# Designing a minibinder for 6-carboxy-5,6,7,8-tetrahydropterin synthase

The target is 6-carboxy-5,6,7,8-tetrahydropterin synthase from Flammeovirgaceae.

Target sequence: MKIFKSYTFEAAHFLPHMPEGHPCRRIHGHSWKMELHFDGELVMPYEWLIDFHEIDTAVDPIYKILDHNFLNEVEGLENPTSEVISIWVWNKVKAKLPALYKVVIFETPEAGSEYLGE

Starting binder: RDSSVDTQRARVRGNDVRMMLIWIRGEPALTVTVRAADGRSLYDSAPDSIFGDPEDDAEARALMERWAASPDRDPEALFRRLLPLAERLVRRLQ

A model of the two together, with the target as the first chain:
Amino acid sequence: MKIFKSYTFEAAHFLPHMPEGHPCRRIHGHSWKMELHFDGELVMPYEWLIDFHEIDTAVDPIYKILDHNFLNEVEGLENPTSEVISIWVWNKVKAKLPALYKVVIFETPEAGSEYLGE
Amino acid sequence: RDSSVDTQRARVRGNDVRMMLIWIRGEPALTVTVRAADGRSLYDSAPDSIFGDPEDDAEARALMERWAASPDRDPEALFRRLLPLAERLVRRLQ
Repeated sequence: MKIFKSYTFEAAHFLPHMPEGHPCRRIHGHSWKMELHFDGELVMPYEWLIDFHEIDTAVDPIYKILDHNFLNEVEGLENPTSEVISIWVWNKVKAKLPALYKVVIFETPEAGSEYLGE
Repeated sequence: RDSSVDTQRARVRGNDVRMMLIWIRGEPALTVTVRAADGRSLYDSAPDSIFGDPEDDAEARALMERWAASPDRDPEALFRRLLPLAERLVRRLQ
């Protein structure tokens, strides 16, 4: 069985390794979306994979770090591409929720990154 | 020393406008997006083009400078003054 939860957060960033003059070198913001995808077996007697509230509880600390914040000042996000953010989210969540198999980070509705661990 | 990110959403002529006010170490920046009622992205600001018009961008920068210098830096007060510029942007997109 596969389930997912998504979260939207507002955050500012810039990409420090871009050439001068590149638009991404300047501080700007996005409405980001992160999706956490889980794979596992149904748990009796509830017949769910995971209680969605358990997912929310595990995610809340990292959501509070990301939402309405400047990502470049977060430890481990000094170069905050959607790829780097997806790895960072995986590393914060996987141990708490072992059924996690994929993190998706959308920088915009049209563009994002998938990280499957490894 | 401190940083902040504040957002304002408004519906303008059926479109979802989001303004994001970013303040980092005394430097204000503004990011604007417009999405159609069907969810299609109509506008994403660039760092050098906030509202897609040189005069509106100059006005926005002047408003942000005065806001940054003000004692309380009330984001809602700034957003009220920026809203007419967002409305002009939406009209240009349609």

All structures and binding outcomes here are computational estimates, and none has been measured.

## I22F, I24V, E65R

The binder's I22 rests against target A12, I27 and H28, and its I24 against target I27 and F70. Its E65 has no regular partner. What happens if we enlarge one isoleucine, shrink the other and reverse the charge at 65?

Prediction: The variant is far inferior by the score, so the starting design remains the parent. No reliable pose emerges. The hydrophobic patch may need a close match in shape, but we cannot single out one mutation.

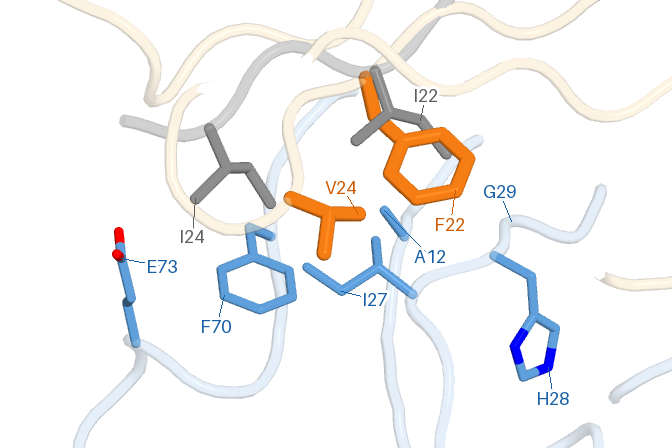
I22F and I24V, laid onto the parent's pose near target A12, I27 and F70, with old side chains gray, new ones orange and target residues blue. Dashes in these pictures mark polar contacts in a single prediction; the text goes by what most predictions agree on, which may be fewer bonds.

## T7S, M20I, P54E

On the binder's first strand, T7 touches target E10 and hydrogen-bonds to H68. On the second, M20 spans target E10, A11, G29 and H30, while P54 makes no lasting contact. How do shorter side chains at 7 and 20 fare, alongside a glutamate at 54?

Prediction: Predicted binding is stronger, and this becomes the parent. S7 keeps the E10 contact and the hydrogen bond, I20 covers just G29 and H30, and E54 stays clear. Binder R9 loses its salt bridge to target E10. Branched isoleucine may suit the strand, though the credit is shared.

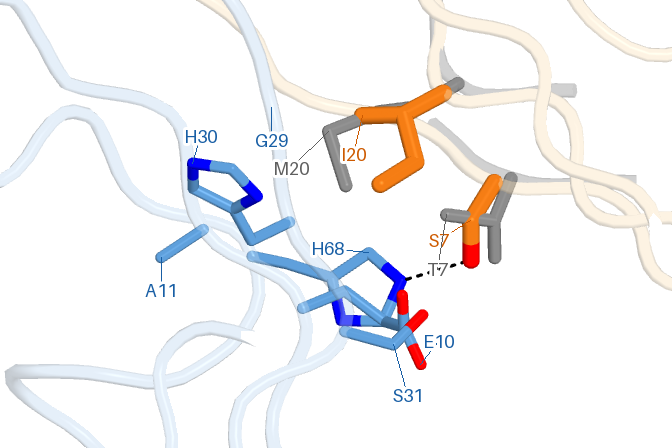
M20I and T7S near target E10, G29, H30 and H68.

## R35Y

On the parent's third strand, R35 lies against target P109 and forms a salt bridge with E110. Can tyrosine do its job?

Prediction: The score is about level, and the parent stays. Y35 keeps the P109 contact without the bridge, while binder R9 pairs with target E10 again. A ring against proline, or that recovered pair, may offset the loss.

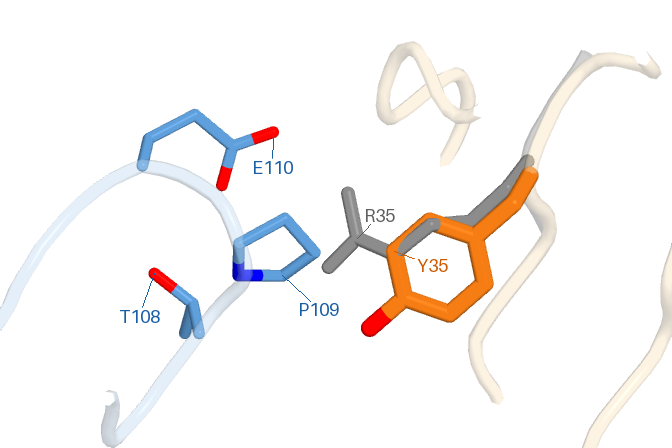
R35Y beside target P109 and E110.

## R35E

Take the same arginine, with its contacts to target P109 and E110. What if we reverse its charge?

Prediction: This variant is inferior by the score and is dropped. E35 only grazes P109. Since tyrosine manages without a salt bridge, the likelier costs are lost packing and an acid near E110.

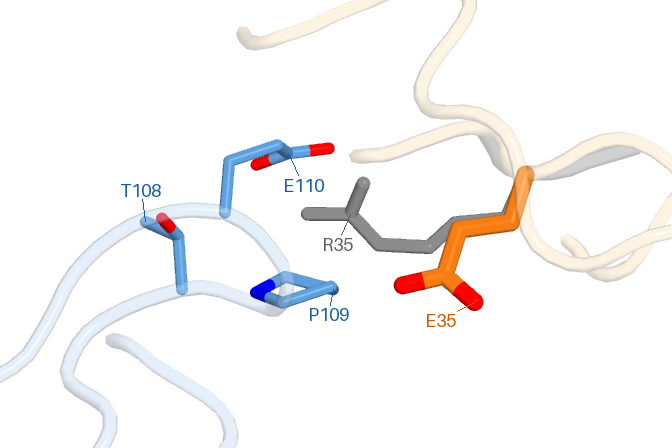
R35E beside target P109 and E110.

## S41A

The binder's S41 sits in a loop and just brushes target E110. Does removing its hydroxyl matter?

Prediction: Predicted binding strengthens, and S41A joins the parent. A41 touches E110 just as lightly, so the contacts do not explain the gain.

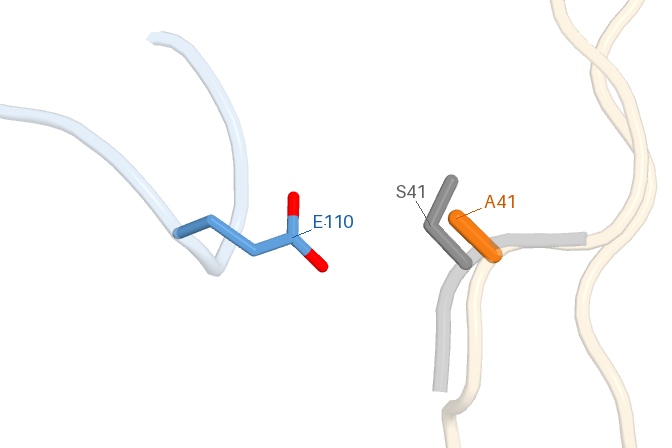
S41A near target E110.

## R18H, R35L, P47S

The binder's R18 hydrogen-bonds to target S31, its R35 engages P109 and E110, and its loop residue P47 leans on target R26. What follows from replacing all three?

Prediction: The result is weaker predicted binding, and the parent stands. H18 still bonds to S31, S47 adds a hydrogen bond to R26, and binder R9 pairs with target E10. But L35 has no salt bridge and hardly reaches P109, a plausible cost that this variant does not isolate.

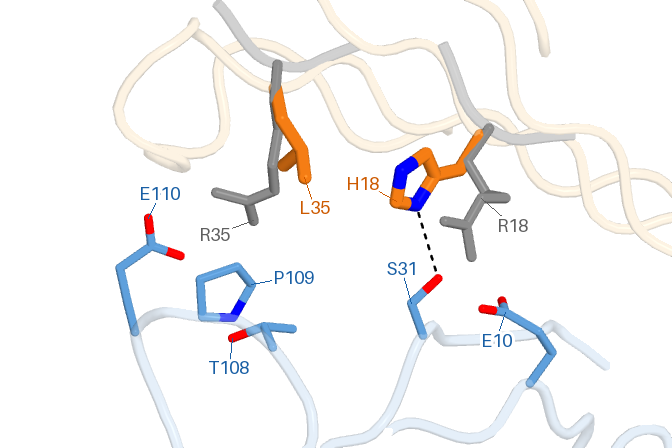
R18H and R35L near target S31, P109 and E110.

## V5M, R18N, P47Q

The binder's V5 nestles against target H68 and N69, while R18 meets target S31 and P47 meets R26. How does a longer residue at 5 fare with two amides at the other sites?

Prediction: By the score, the variant is far inferior and is discarded. M5 leaves N69 and spreads over target E10, A11, A12 and H68, while binder S7 loses its E10 contact. N18 bonds to S31, Q47 makes a backbone hydrogen bond with R26, and binder R9 pairs with E10. Methionine may crowd the first strand despite these contacts.

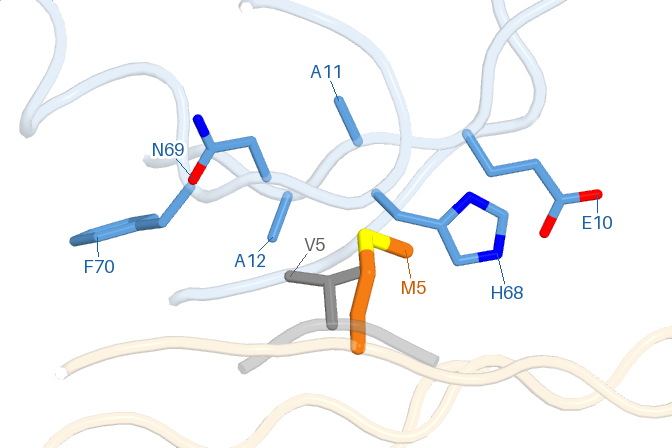
V5M near target E10, A11, A12, H68 and N69.

## V5F

Now consider binder V5 alone, against target H68 and N69. What does an aromatic ring do here?

Prediction: Predicted binding is much weaker, so valine stays. The model cannot place the binder with confidence. Together with V5M, this suggests the site has little room for a larger side chain.

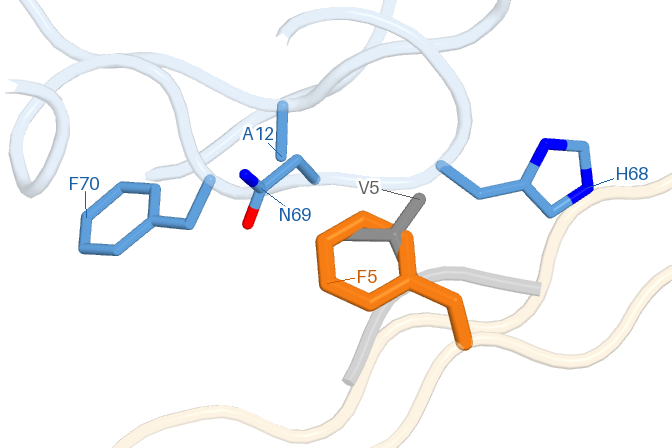
V5F near target H68, N69 and F70.

## S7T, I20T, R35H

The binder's S7 meets target E10 and H68, its I20 covers G29 and H30, and its R35 reaches P109 and E110. What do two threonines and a histidine make of these sites?

Prediction: The variant is far inferior by the score, has no dependable pose and is set aside. The starting design accommodates T7, so suspicion falls more on the polar residue at 20 or the shorter one at 35.

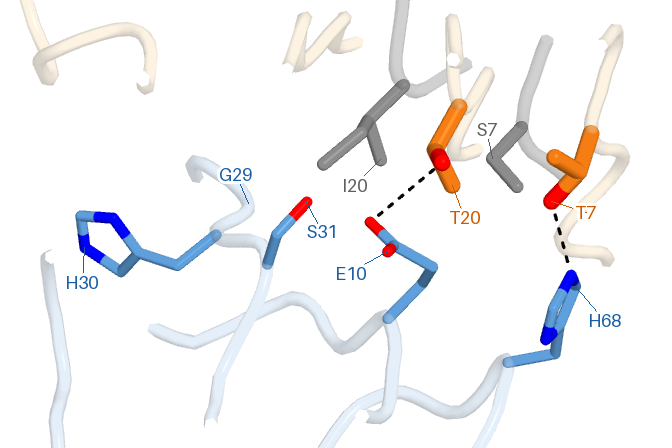
I20T and S7T near target E10, G29, H30 and H68.

## I20Q, I24W, T31H

Binder I20 covers target G29 and H30, and binder I24 touches I27 and F70. On the third strand, T31 sits against target G29 and hydrogen-bonds to its backbone. How does the interface respond to larger residues at all three?

Prediction: Predicted binding is far weaker, and we keep the parent. No trustworthy pose is found. Glycine lets a partner approach closely, so bulk around G29 may interfere, as may tryptophan at 24.

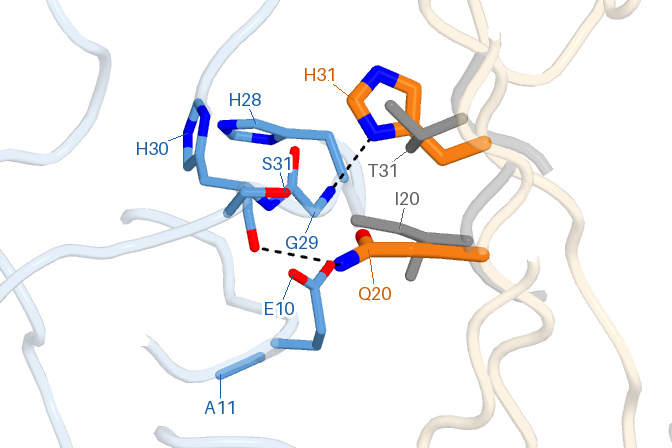
I20Q and T31H near target H28, G29 and H30.

## I22S

The binder's I22 lies among target A12, I27 and H28. What changes with a small, polar serine?

Prediction: Serine is inferior by the score, and isoleucine is retained. S22 only skims A12 and I27 and loses H28, probably leaving a hydrophobic surface poorly covered.

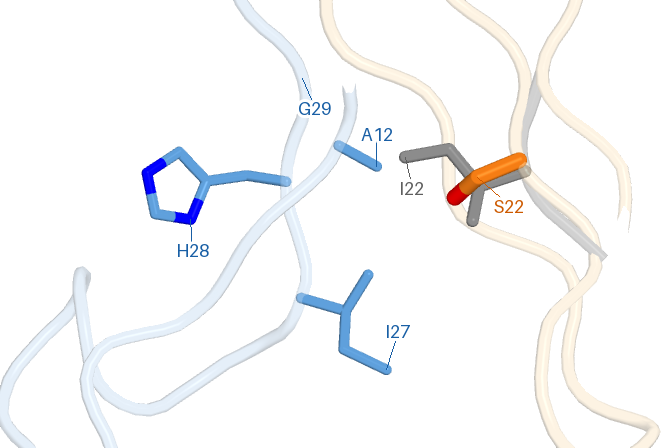
I22S near target A12, I27 and H28.

## R35E with A41 in place

The parent now carries S41A, and its R35 still contacts target P109 and E110. How does glutamate fare in this background?

Prediction: Predicted binding is much weaker, and R35 stays. E35 again makes little contact with P109, and binder I22 also loses target I27. The cost of an acid here may extend to the fit of the neighboring strand.

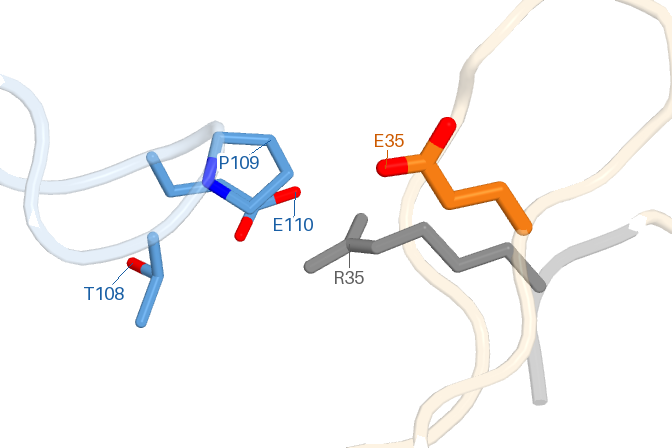
R35E near target T108, P109 and E110.

## D6Y, P47K, I50L

The binder's D6 grazes target H68, its P47 rests on target R26, and its I50 has no consistent partner. What comes of mutating these peripheral positions?

Prediction: The variant is superior by the score and becomes the parent. Y6 still only grazes H68, and neither K47 nor L50 holds a target contact. Binder S3, however, now lies against target F70. A subtle shift in seating may help, but no single mutation can claim the gain.

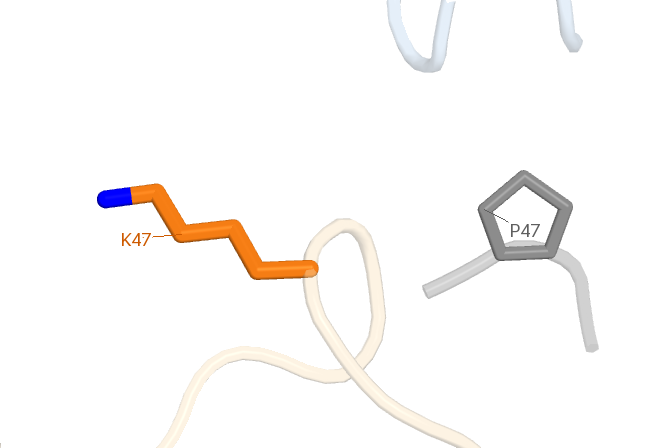
P47K, with the old binder laid onto the new pose and no target residue close enough to be drawn.

## R25E

In a binder loop, R25 forms a salt bridge with target E73. What happens when the attraction becomes a pairing of like charges?

Prediction: The score is essentially unchanged, and the parent is kept. E25 sits close to E73 without an evident penalty. Perhaps water screens the charges, so that the original bridge contributes little.

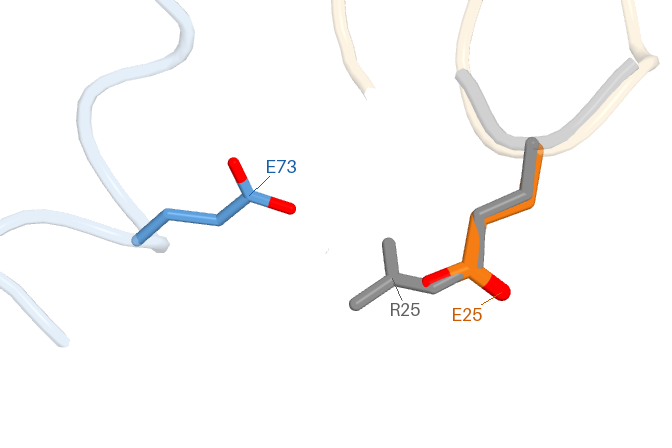
R25E beside target E73.

## S7N, I20H, R35M

Binder S7 contacts target E10 and H68, I20 covers target G29 and H30, and R35 meets target P109 and E110. Where do asparagine, histidine and methionine take us?

Prediction: Predicted binding is far weaker, and the parent remains. N7 preserves serine's contacts, and M35 keeps P109 without the salt bridge. H20 still covers G29 and H30, adding hydrogen bonds to E10 and the H30 backbone. Those bonds may not repay the cost of burying a polar ring, though the other mutations could contribute.

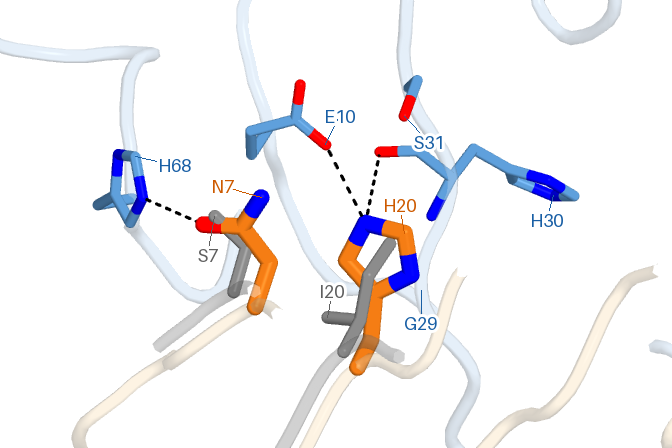
I20H and S7N near target E10, G29, H30 and H68.

## S3Y, R18N, R25Y

The binder's S3 touches target F70 and hydrogen-bonds to E73. Its R18 lies against and bonds to target S31, and its R25 pairs with E73. What do two tyrosines and an asparagine offer?

Prediction: This variant is inferior by the score and is not kept. Y3 bonds to N69 and rests on F70 and E73, N18 bonds to E10 and S31, and Y25 bonds to E73. Binder S7 loses its contact with target E10, so bulk at 3 or the change at 18 may disturb the first strand.

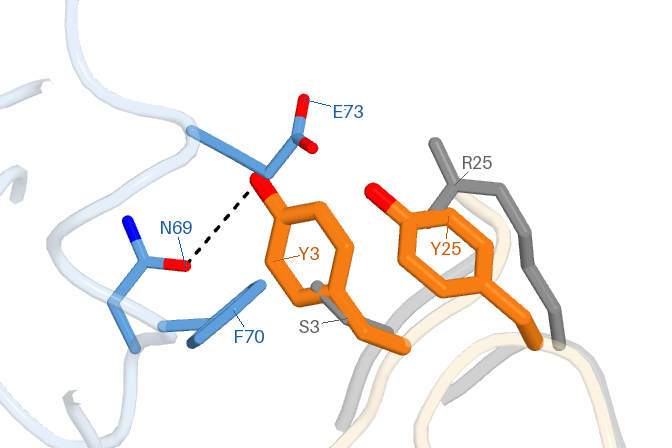
S3Y and R25Y near target N69, F70 and E73.

## What this target wants from a binder

The best design carries D6Y, T7S, M20I, S41A, P47K, I50L and P54E. It is far superior to the start by the score, and its interface is modelled with confidence.

Final binder: RDSSVYSQRARVRGNDVRMILIWIRGEPALTVTVRAADGRALYDSAKDSLFGDEEDDAEARALMERWAASPDRDPEALFRRLLPLAERLVRRLQ

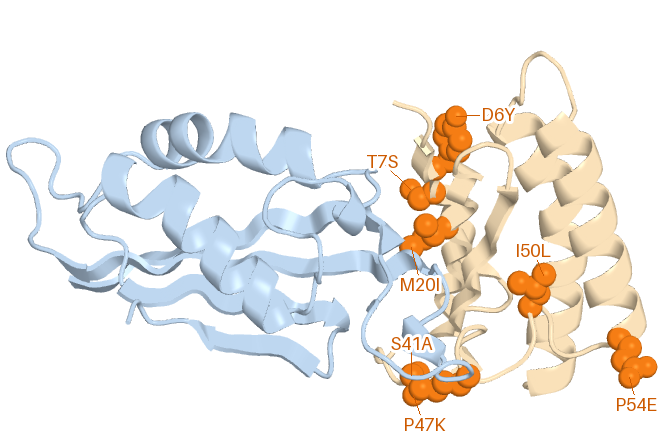
The final complex, with the target pale blue, the binder pale orange and side chains that differ from the start as orange spheres.

The predictions favor compact hydrophobic side chains on the binder's strands: V5 against target H68 and N69, I20 over G29 and H30, I22 among A12, I27 and H28, and I24 against I27 and F70. Small hydroxyl residues supply hydrogen bonds, from binder S3 to target E73, S7 to H68, and T31 to the G29 backbone.

Around this core, binder R9 pairs with target E10, though not in every model, and R18 bonds to S31. Position 35 favors a side chain that covers target P109, with arginine also reaching E110. The charge at binder position 25 seems to matter little, while alanine is preferred to serine at 41.

The predictions argue against bulk at binder position 5, serine at 22 and glutamate at 35. Polar residues at 20 also look unfavorable, although they appear only alongside other mutations. Extra hydrogen bonds do not by themselves bring stronger predicted binding.